Side-chain chemistry at a nanobody interface with a GNAT family acetyltransferase

A surface that mixes charged, aliphatic and aromatic side chains poses a chemical problem: a binder must cover the nonpolar groups without stranding the charges away from water. The site studied here, on a GNAT family acetyltransferase from Paenibacillaceae, presented such a mixture, mostly along strands. All structures and binding outcomes described here were computed, not measured.

The target sequence, possibly a single domain, was: MSWDVIYDKEKPCPCGVGTYREVYEMDDWNRTRENVTMSCLDCREKYVKKWFYKPDGEEYWRWVLKEVK

The starting nanobody (VHH) was: QVQLVESGGGSVQAGGSLRLSCAASGNTRNLYKMGWFRQAPGKEREGVAALRIRDGSTYYADSVKGRFTVSLDNAKNTVYLQMNSLKPEDTALYYCAAVQIIYDYHLDHDIVIHYWGQGTQVTVSA

Structure prediction before any mutation:
């Protein structure tokens, strides 16, 4: 059993000054896992990853501001 | 869209051989992996063999290692499963599977798309 790296990408963080890293892996039998690391300290304090779902059941995520209070 | 069509299933006595084929058609660009799964009655579907298209790497379930061989004919977009030294416990519905990785410009994200064939029955008699 091994996990292949499908993609390993650095993308601009929400504030645009730093980056986050997205690593998506698949095992021998097509199971998947995702690891997202925010390296920008300001964005790490302010943003959280949130999953969204389209009406057809497709899912995606975005960085969204943390709900404070 | 990718369509997968399996063929080559059938009945054979223990110790025999069969060769399964899976032809991929449609938009087959950026196929990442193709392979075979199987499901016997009353059991969960399990992986059998897989081939990563980029470098030809192959993976096998322990129960079939040394007996089964997965291969790819790029010119025909066809993956094969050569099954030798078949045992009754290999009896199952065999599914071809494919993985495609494409960039979704709406999400600014690579997405993984899974495709499955309808399955081809393999029956091994004692």
């Amino acid at each position: 059993m091994s996990w292949d790296v499908i993609y390993d990408k650095e993308k601009p963080c929400p504030c645009g000054v730093g980056t986050y890293r997205e690593v998506y892996e698949m095992d021998d039998w097509n199971r998947t896992r995702e690891n997202v690391t925010m390296s920008c300290l300001d964005c790490r304090e302010k943003y959280v990853k949130k999953w969204f779902y389209k009406p057809d059941g497709e899912e995606y995520w975005r960085w969204v501001l943390k709900e404070v209070k | 869209q990718v369509q997968l069509v399996e063929s080559g299933g059938g009945s054979v006595q223990a110790g025999g051989s069969l060769r399964l084929s899976c032809a991929a058609s449609g938009n087959t660009r950026n196929l990442y992996k193709m392979g075979w799964f199987r499901q016997a009655p009353g059991k969960e579907r399990e992986g059998v063999a897989a081939l990563r298209i980029r470098d030809g790497s192959t993976y096998y379930a322990d129960s079939v290692k040394g007996r089964f061989t997965v291969s790819l004919d790029n010119a025909k977009n066809t993956v094969y499963l050569q099954m030798n030294s078949l045992k009754p416990e290999d009896t199952a519905l065999y599914y071809c599977a494919a993985v495609q990785i494409i960039y979704d410009y709406h999400l600014d994200h690579d997405i993984v798309i899974h495709y499955w064939g309808q399955g081809t029955q393999v029956t091994v008699s004692a």

Residues are numbered sequentially along each chain, not by an antibody scheme, and belong to the binder unless assigned to the target. Initially, CDR1, CDR2 and framework residue F37 met target D4, I6 and the stretch from M26 to N30, while CDR3 also reached target Y7, K11, E22 and Y60. Each variant was made from, and compared with, the best design so far, termed the parent sequence.

The first variant, D108W, replaced a CDR3 aspartate whose backbone hydrogen-bonded to target K11. The model suggested that it hindered recognition. No reliable bound structure emerged, so poor accommodation of the bulky indole remained a conjecture.

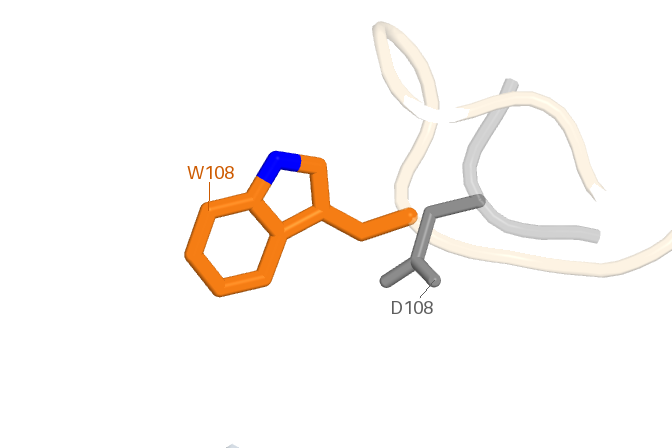
D108W, with no target residue near enough to draw; close-ups show old side chains in gray, new ones in orange and target residues in blue. Here and below, any dashes link polar atoms that lie close in one sampled model; the text follows the consensus of the predictions, so the two can differ.

L107V, H109T, D110N and V112G were combined in CDR3. L107 had rested on target Y60 and D110 on target Y7, while H109 hydrogen-bonded to target E22 and V112 grazed target M26. Predicted affinity worsened. The binder could not be placed with confidence, and no single mutation could be blamed.

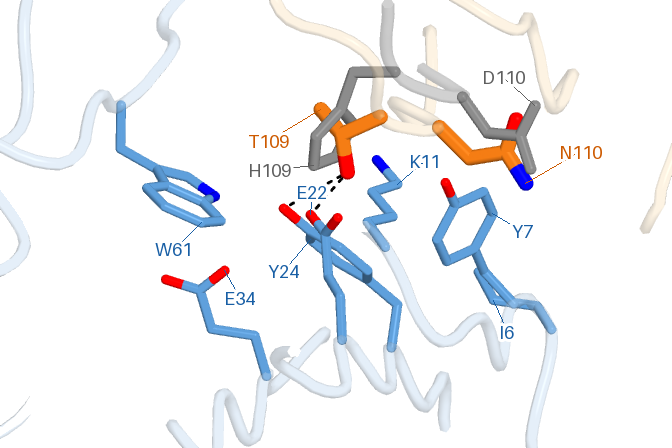
H109T and D110N with target I6, Y7, K11, E22 and Y24.

I101W enlarged a CDR3 residue that lay against target I6. Its computed effect on binding was unfavorable. The complex was too uncertain to assign contacts, although tryptophan may have exceeded the space available.

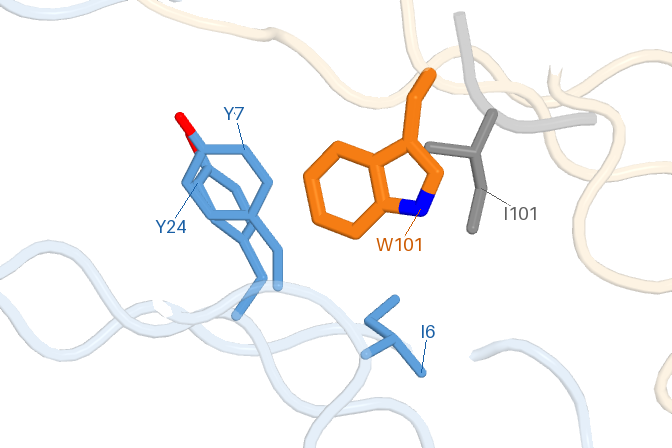
I101W with target I6, Y7 and Y24.

D110P replaced the CDR3 aspartate beside target Y7. The variant was predicted to bind better and became the parent sequence. Proline contacted both Y7 and Y24 of the target, Y103 gained a hydrogen bond to the backbone of target I6, and V112 settled against target M26. A nonpolar ring plausibly suited the two tyrosines better than a carboxylate, and may also have stiffened the loop.

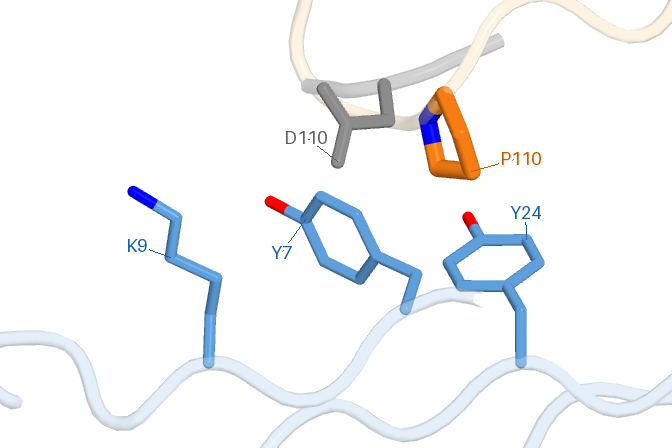
D110P with target Y7, K9 and Y24.

H114Y altered a CDR3 residue touching target N30. Modelling suggested little effect on recognition, and the parent sequence was retained. Tyrosine kept that contact and added a hydrogen bond to the same residue's backbone, while Y59 reached target W29. The new bond may merely have compensated for lost bonds to water.

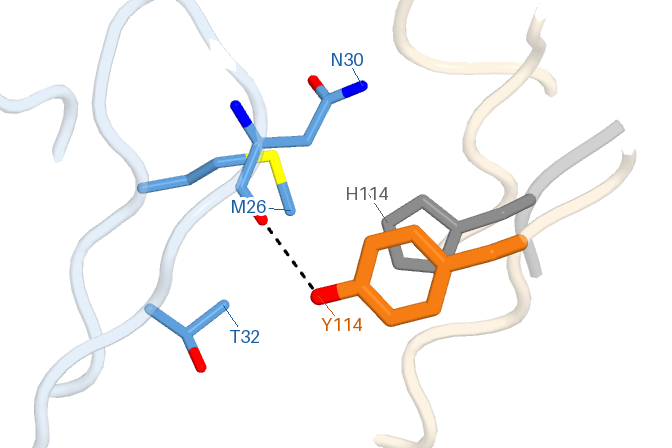
H114Y with target M26, N30 and T32.

H109R replaced a CDR3 histidine that now lay against target Y24. Predicted affinity improved, and the mutation was carried forward. Arginine hydrogen-bonded to the backbone of target E59. Y59, D108 and V112 gained packing with target W29, K11 and T32, respectively, although Y103 lost its bond to target I6. A long, cationic donor probably suited this partly acidic surface.

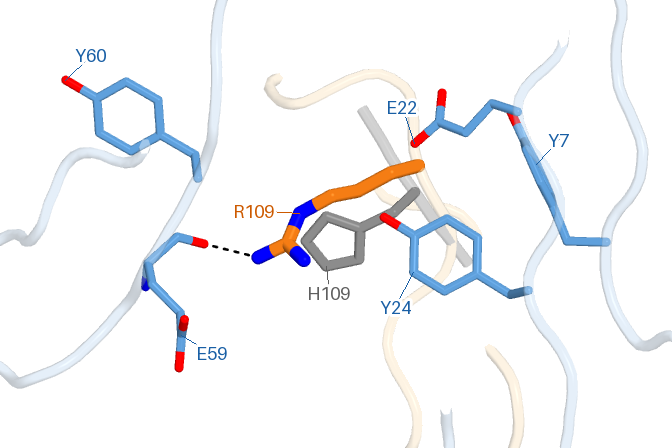
H109R with target Y7, E22, Y24, E59 and Y60.

R29S removed a CDR1 arginine that had no persistent partner on the target. Its computed effect was essentially null, and it was not adopted. Serine likewise found no lasting partner, consistent with a position outside the interface.

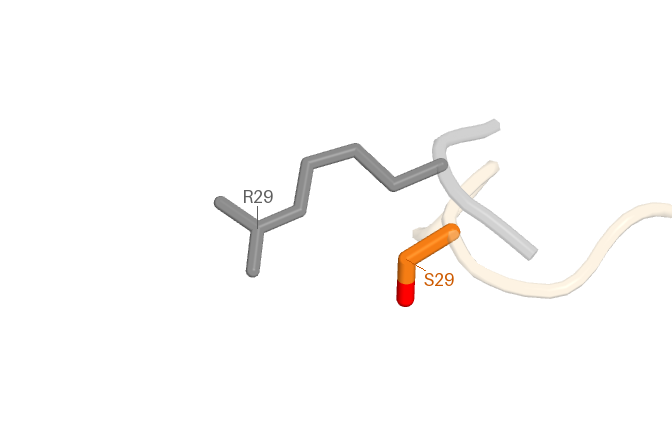
R29S, with no target residue near enough to draw.

The next variant combined Y59F in CDR2 with Y103W, D108S and P110N in CDR3. Y59 had bonded to the backbone of target M1 and touched target D28 and W29. Y103 and P110 lay against target Y7, the proline also against target Y24, and D108 held target K11 through a salt bridge, packing and a backbone hydrogen bond. The variant was predicted to bind more poorly than the parent sequence. F59 retained only target D28, and W103 stayed on target Y7. S108 exchanged target K11 for a backbone bond to target Y7, while N110 lost target Y24 but bonded to the backbone of target I6. Losing the salt bridge or the proline may have mattered, but neither was isolated.

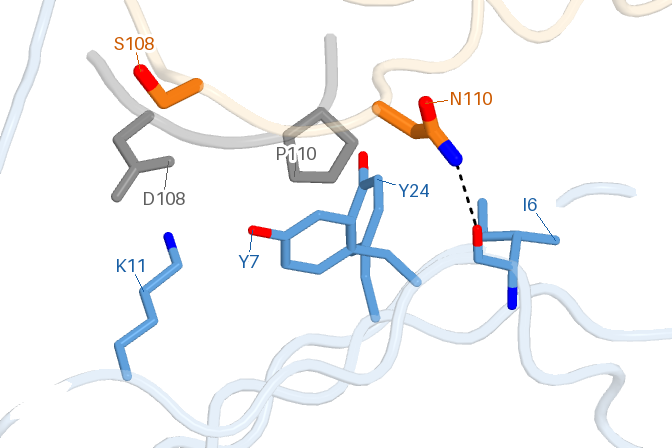
D108S and P110N with target I6, Y7, K11 and Y24.

I101V shortened the CDR3 side chain facing target I6. The model suggested that recognition was about unchanged, so isoleucine stayed. Valine preserved the contact, implying that a smaller aliphatic group sufficed.

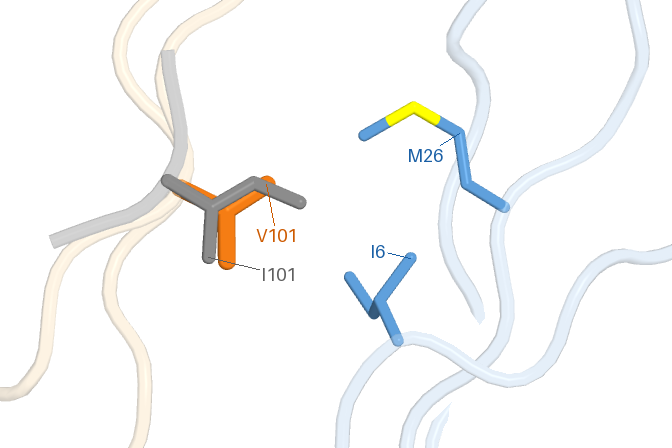
I101V with target I6 and M26.

L107F replaced the CDR3 leucine resting on target Y60. Predicted affinity was maintained, and the parent sequence stood. Phenylalanine touched target K54 as well as Y60, and the contacts did not explain why this brought no benefit.

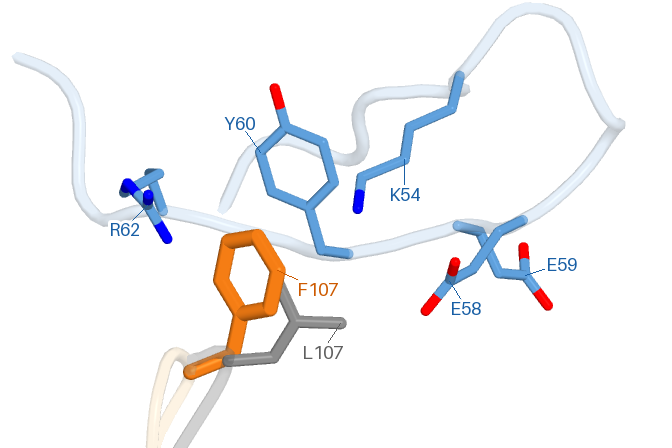
L107F with target K54, E58, E59, Y60 and R62.

S57T in CDR2 was introduced alongside I101L, H106D and I113Y in CDR3. Of the old residues, only I101 had a stable contact, with target I6. The computed effect was favorable, and all four mutations entered the parent sequence. T57 remained unengaged, L101 kept target I6, and D106 brushed target R62. Y113 hydrogen-bonded to target D56 and lay against target E58. Among other shifts, D104 gained a salt bridge with target K54, while D108 lost its own with target K11. Broader engagement of this charged region may have helped, although this variant alone could not apportion credit.

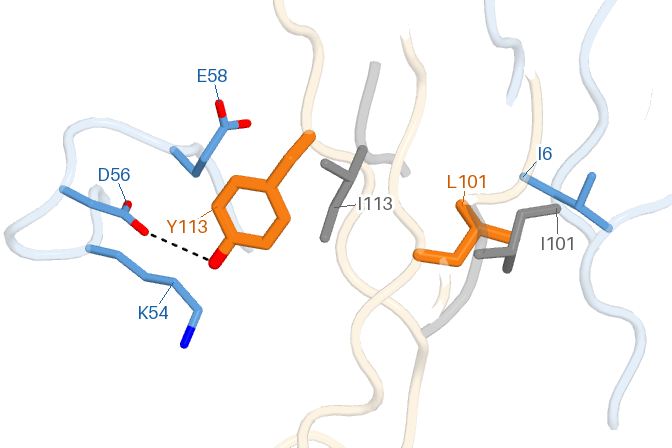
I113Y and I101L with target I6, K54, D56 and E58.

I53V trimmed a CDR2 residue that did not consistently touch the target. The variant was predicted to be on par with the parent sequence and was set aside. Valine was equally uninvolved, which probably explained the result.

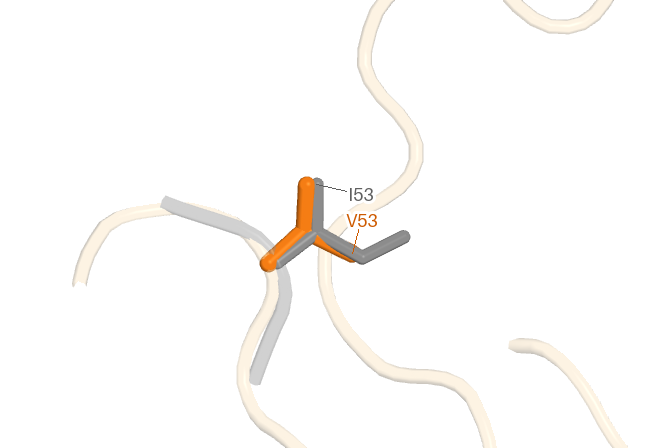
I53V, with no target residue within drawing range.

D106H restored the original CDR3 histidine where aspartate lightly touched target R62. The model suggested that this hindered recognition. Histidine made similarly marginal contact, but D104 lost its salt bridge with target K54, and L107 lost target K11 and R62. Renewed links from D108 to target K11 and from R109 to target E59 did not compensate. Aspartate therefore seemed to contribute indirectly, perhaps through loop shape or attraction to nearby positive charges.

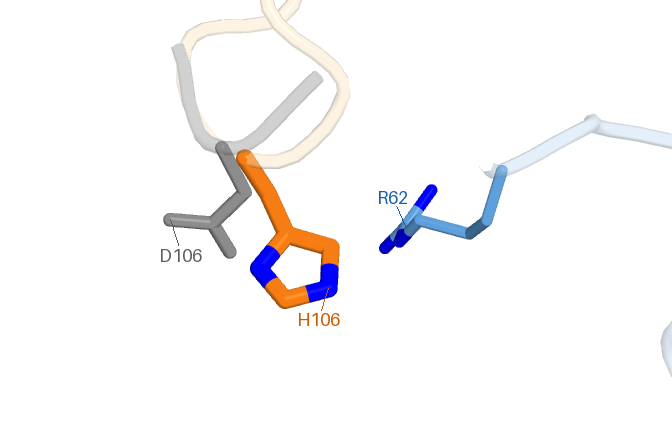
D106H with target R62.

Y113D replaced the CDR3 tyrosine that bonded to target D56 and leaned on target E58. Predicted affinity fell. Aspartate made no lasting contact, and L107 again lost target K11 and R62. The shorter side chain presumably lacked the necessary reach, and the two target carboxylates may also have repelled it.

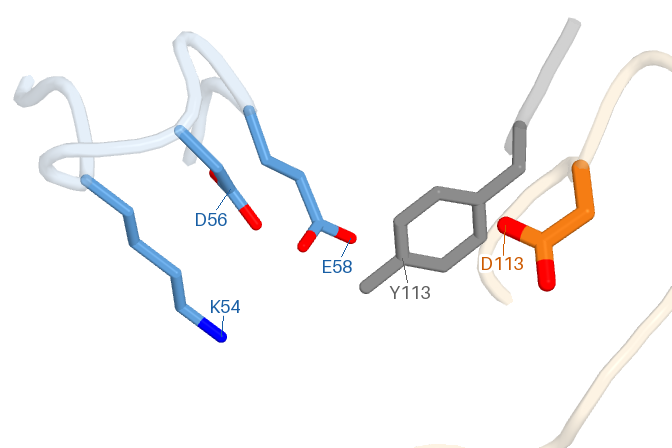
Y113D with target K54, D56 and E58.

I111Q changed a CDR3 residue lying against target K54. Its computed effect was neutral, and isoleucine was kept. Glutamine instead hydrogen-bonded to the backbone of target E59, apparently an even exchange of packing for a polar interaction.

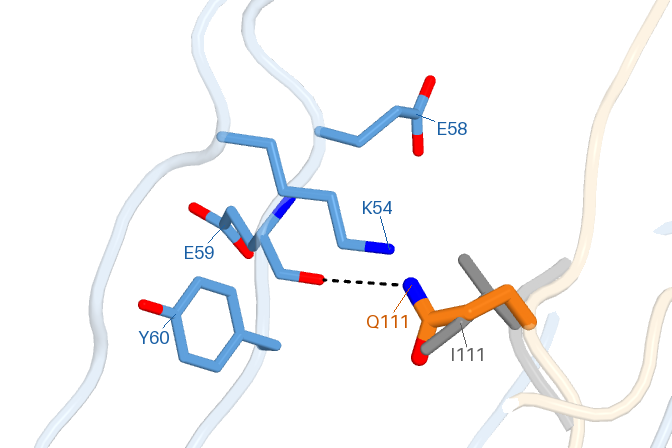
I111Q with target K54, E58, E59 and Y60.

Y59I removed the CDR2 tyrosine that now hydrogen-bonded to target D4 and contacted target D28. The variant was expected to bind about as well as the parent sequence, which was retained. Isoleucine lost the bond but touched both D28 and W29 of the target, suggesting that nonpolar contact could substitute for the hydroxyl.

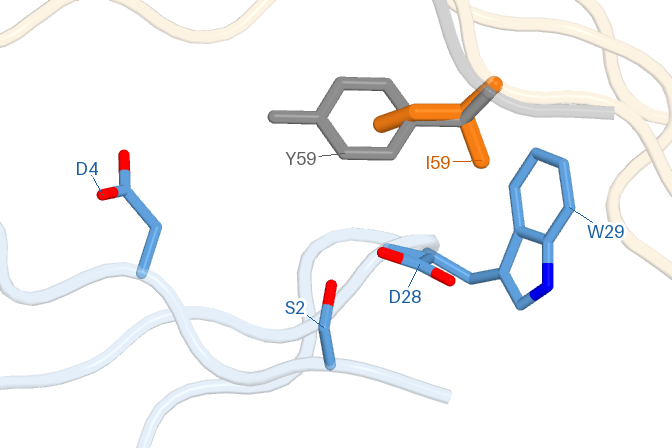
Y59I with target S2, D4, D28 and W29.

Y32F in CDR1 was combined with Y103F, D104E and L107V in CDR3. Y32 had covered target I6 and M26, Y103 grazed target Y7, D104 paired with target K54, and L107 engaged target K11, Y60 and R62. The model suggested that recognition was severely hindered. No dependable complex was obtained, leaving the cause unresolved, but four chemically conservative changes were evidently not harmless together.

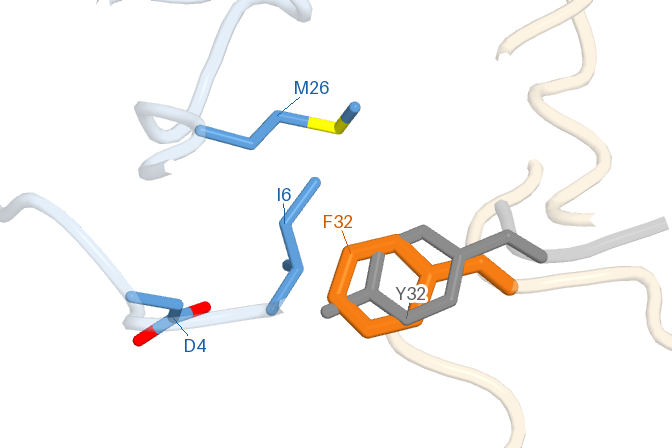
Y32F with target D4, I6 and M26.

K33Q, Y59H, D108I and H114L spanned all three CDRs. K33 had hydrogen-bonded to target D27, D28 and N30, and Y59 contacted target D4 and D28. The D108 backbone bonded to target Y7 and K11, and H114 touched target N30. Predicted affinity worsened greatly. Q33 and L114 kept their predecessors' partners, and H59 lay against target D28 and W29. However, I108 only skimmed target Y7, D104 lost target K54, and L107 lost target Y60 and R62. This pattern pointed to a loosened CDR3, without identifying the mutation responsible.

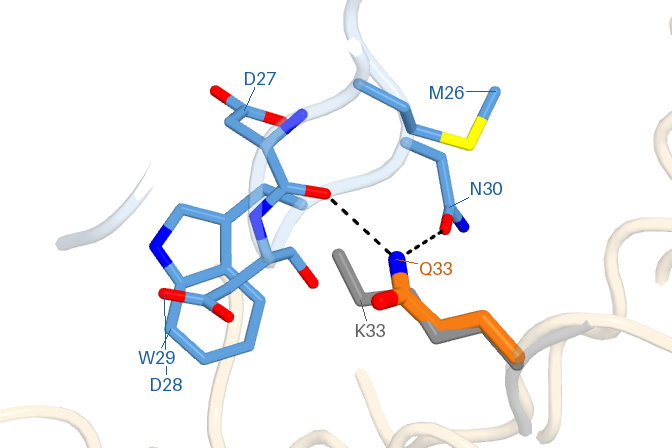
K33Q, with the old binder superimposed on the new pose, beside target M26, D27, D28, W29 and N30.

The best design carried S57T, I101L, H106D, H109R, P110 in place of D110, and I113Y. It was predicted to bind far better than the starting nanobody, with moderate confidence in the modelled interface.

Its sequence was: QVQLVESGGGSVQAGGSLRLSCAASGNTRNLYKMGWFRQAPGKEREGVAALRIRDGTTYYADSVKGRFTVSLDNAKNTVYLQMNSLKPEDTALYYCAAVQLIYDYDLDRPIVYHYWGQGTQVTVSA

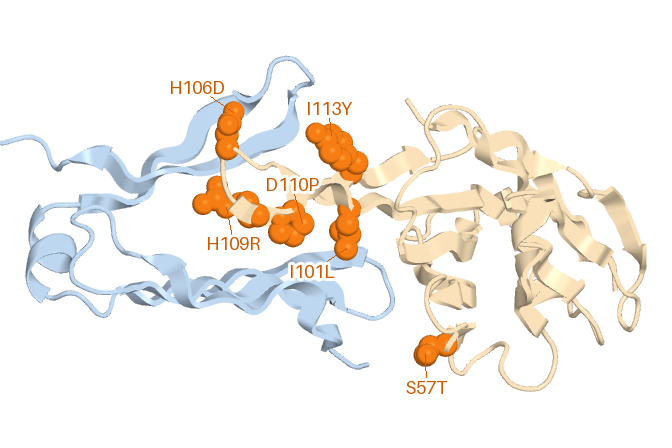
The final complex, with the target in pale blue, the binder in pale orange and side chains that differ from the start as orange spheres.

Overall, the predictions favored a CDR3 matched to both the aromatic and the charged parts of the site. They preferred proline at 110, against target Y7, and arginine at 109, which in the final model formed a salt bridge with target E22 and lay among target Y7, Y24 and W61. They also favored aspartate at 106 and tyrosine at 113, the latter reaching target D56 and E58, together with a modest aliphatic residue at 101 against target I6. D104 paired with target K54, while L107 and D108 held target K11 through their backbones. Outside CDR3, Y32 and F37 supplied aromatic packing, K33 donated hydrogen bonds around target D27, and R52 paired with target D4, although none of these was varied alone.

Positions 29, 53, 59, 107, 111 and 114 each tolerated a single substitution without predicted gain, even where contacts were added. The predictions disfavored tryptophan at 101 or 108, histidine at 106, aspartate at 113, and the combined changes that included shortening L107 or replacing D108.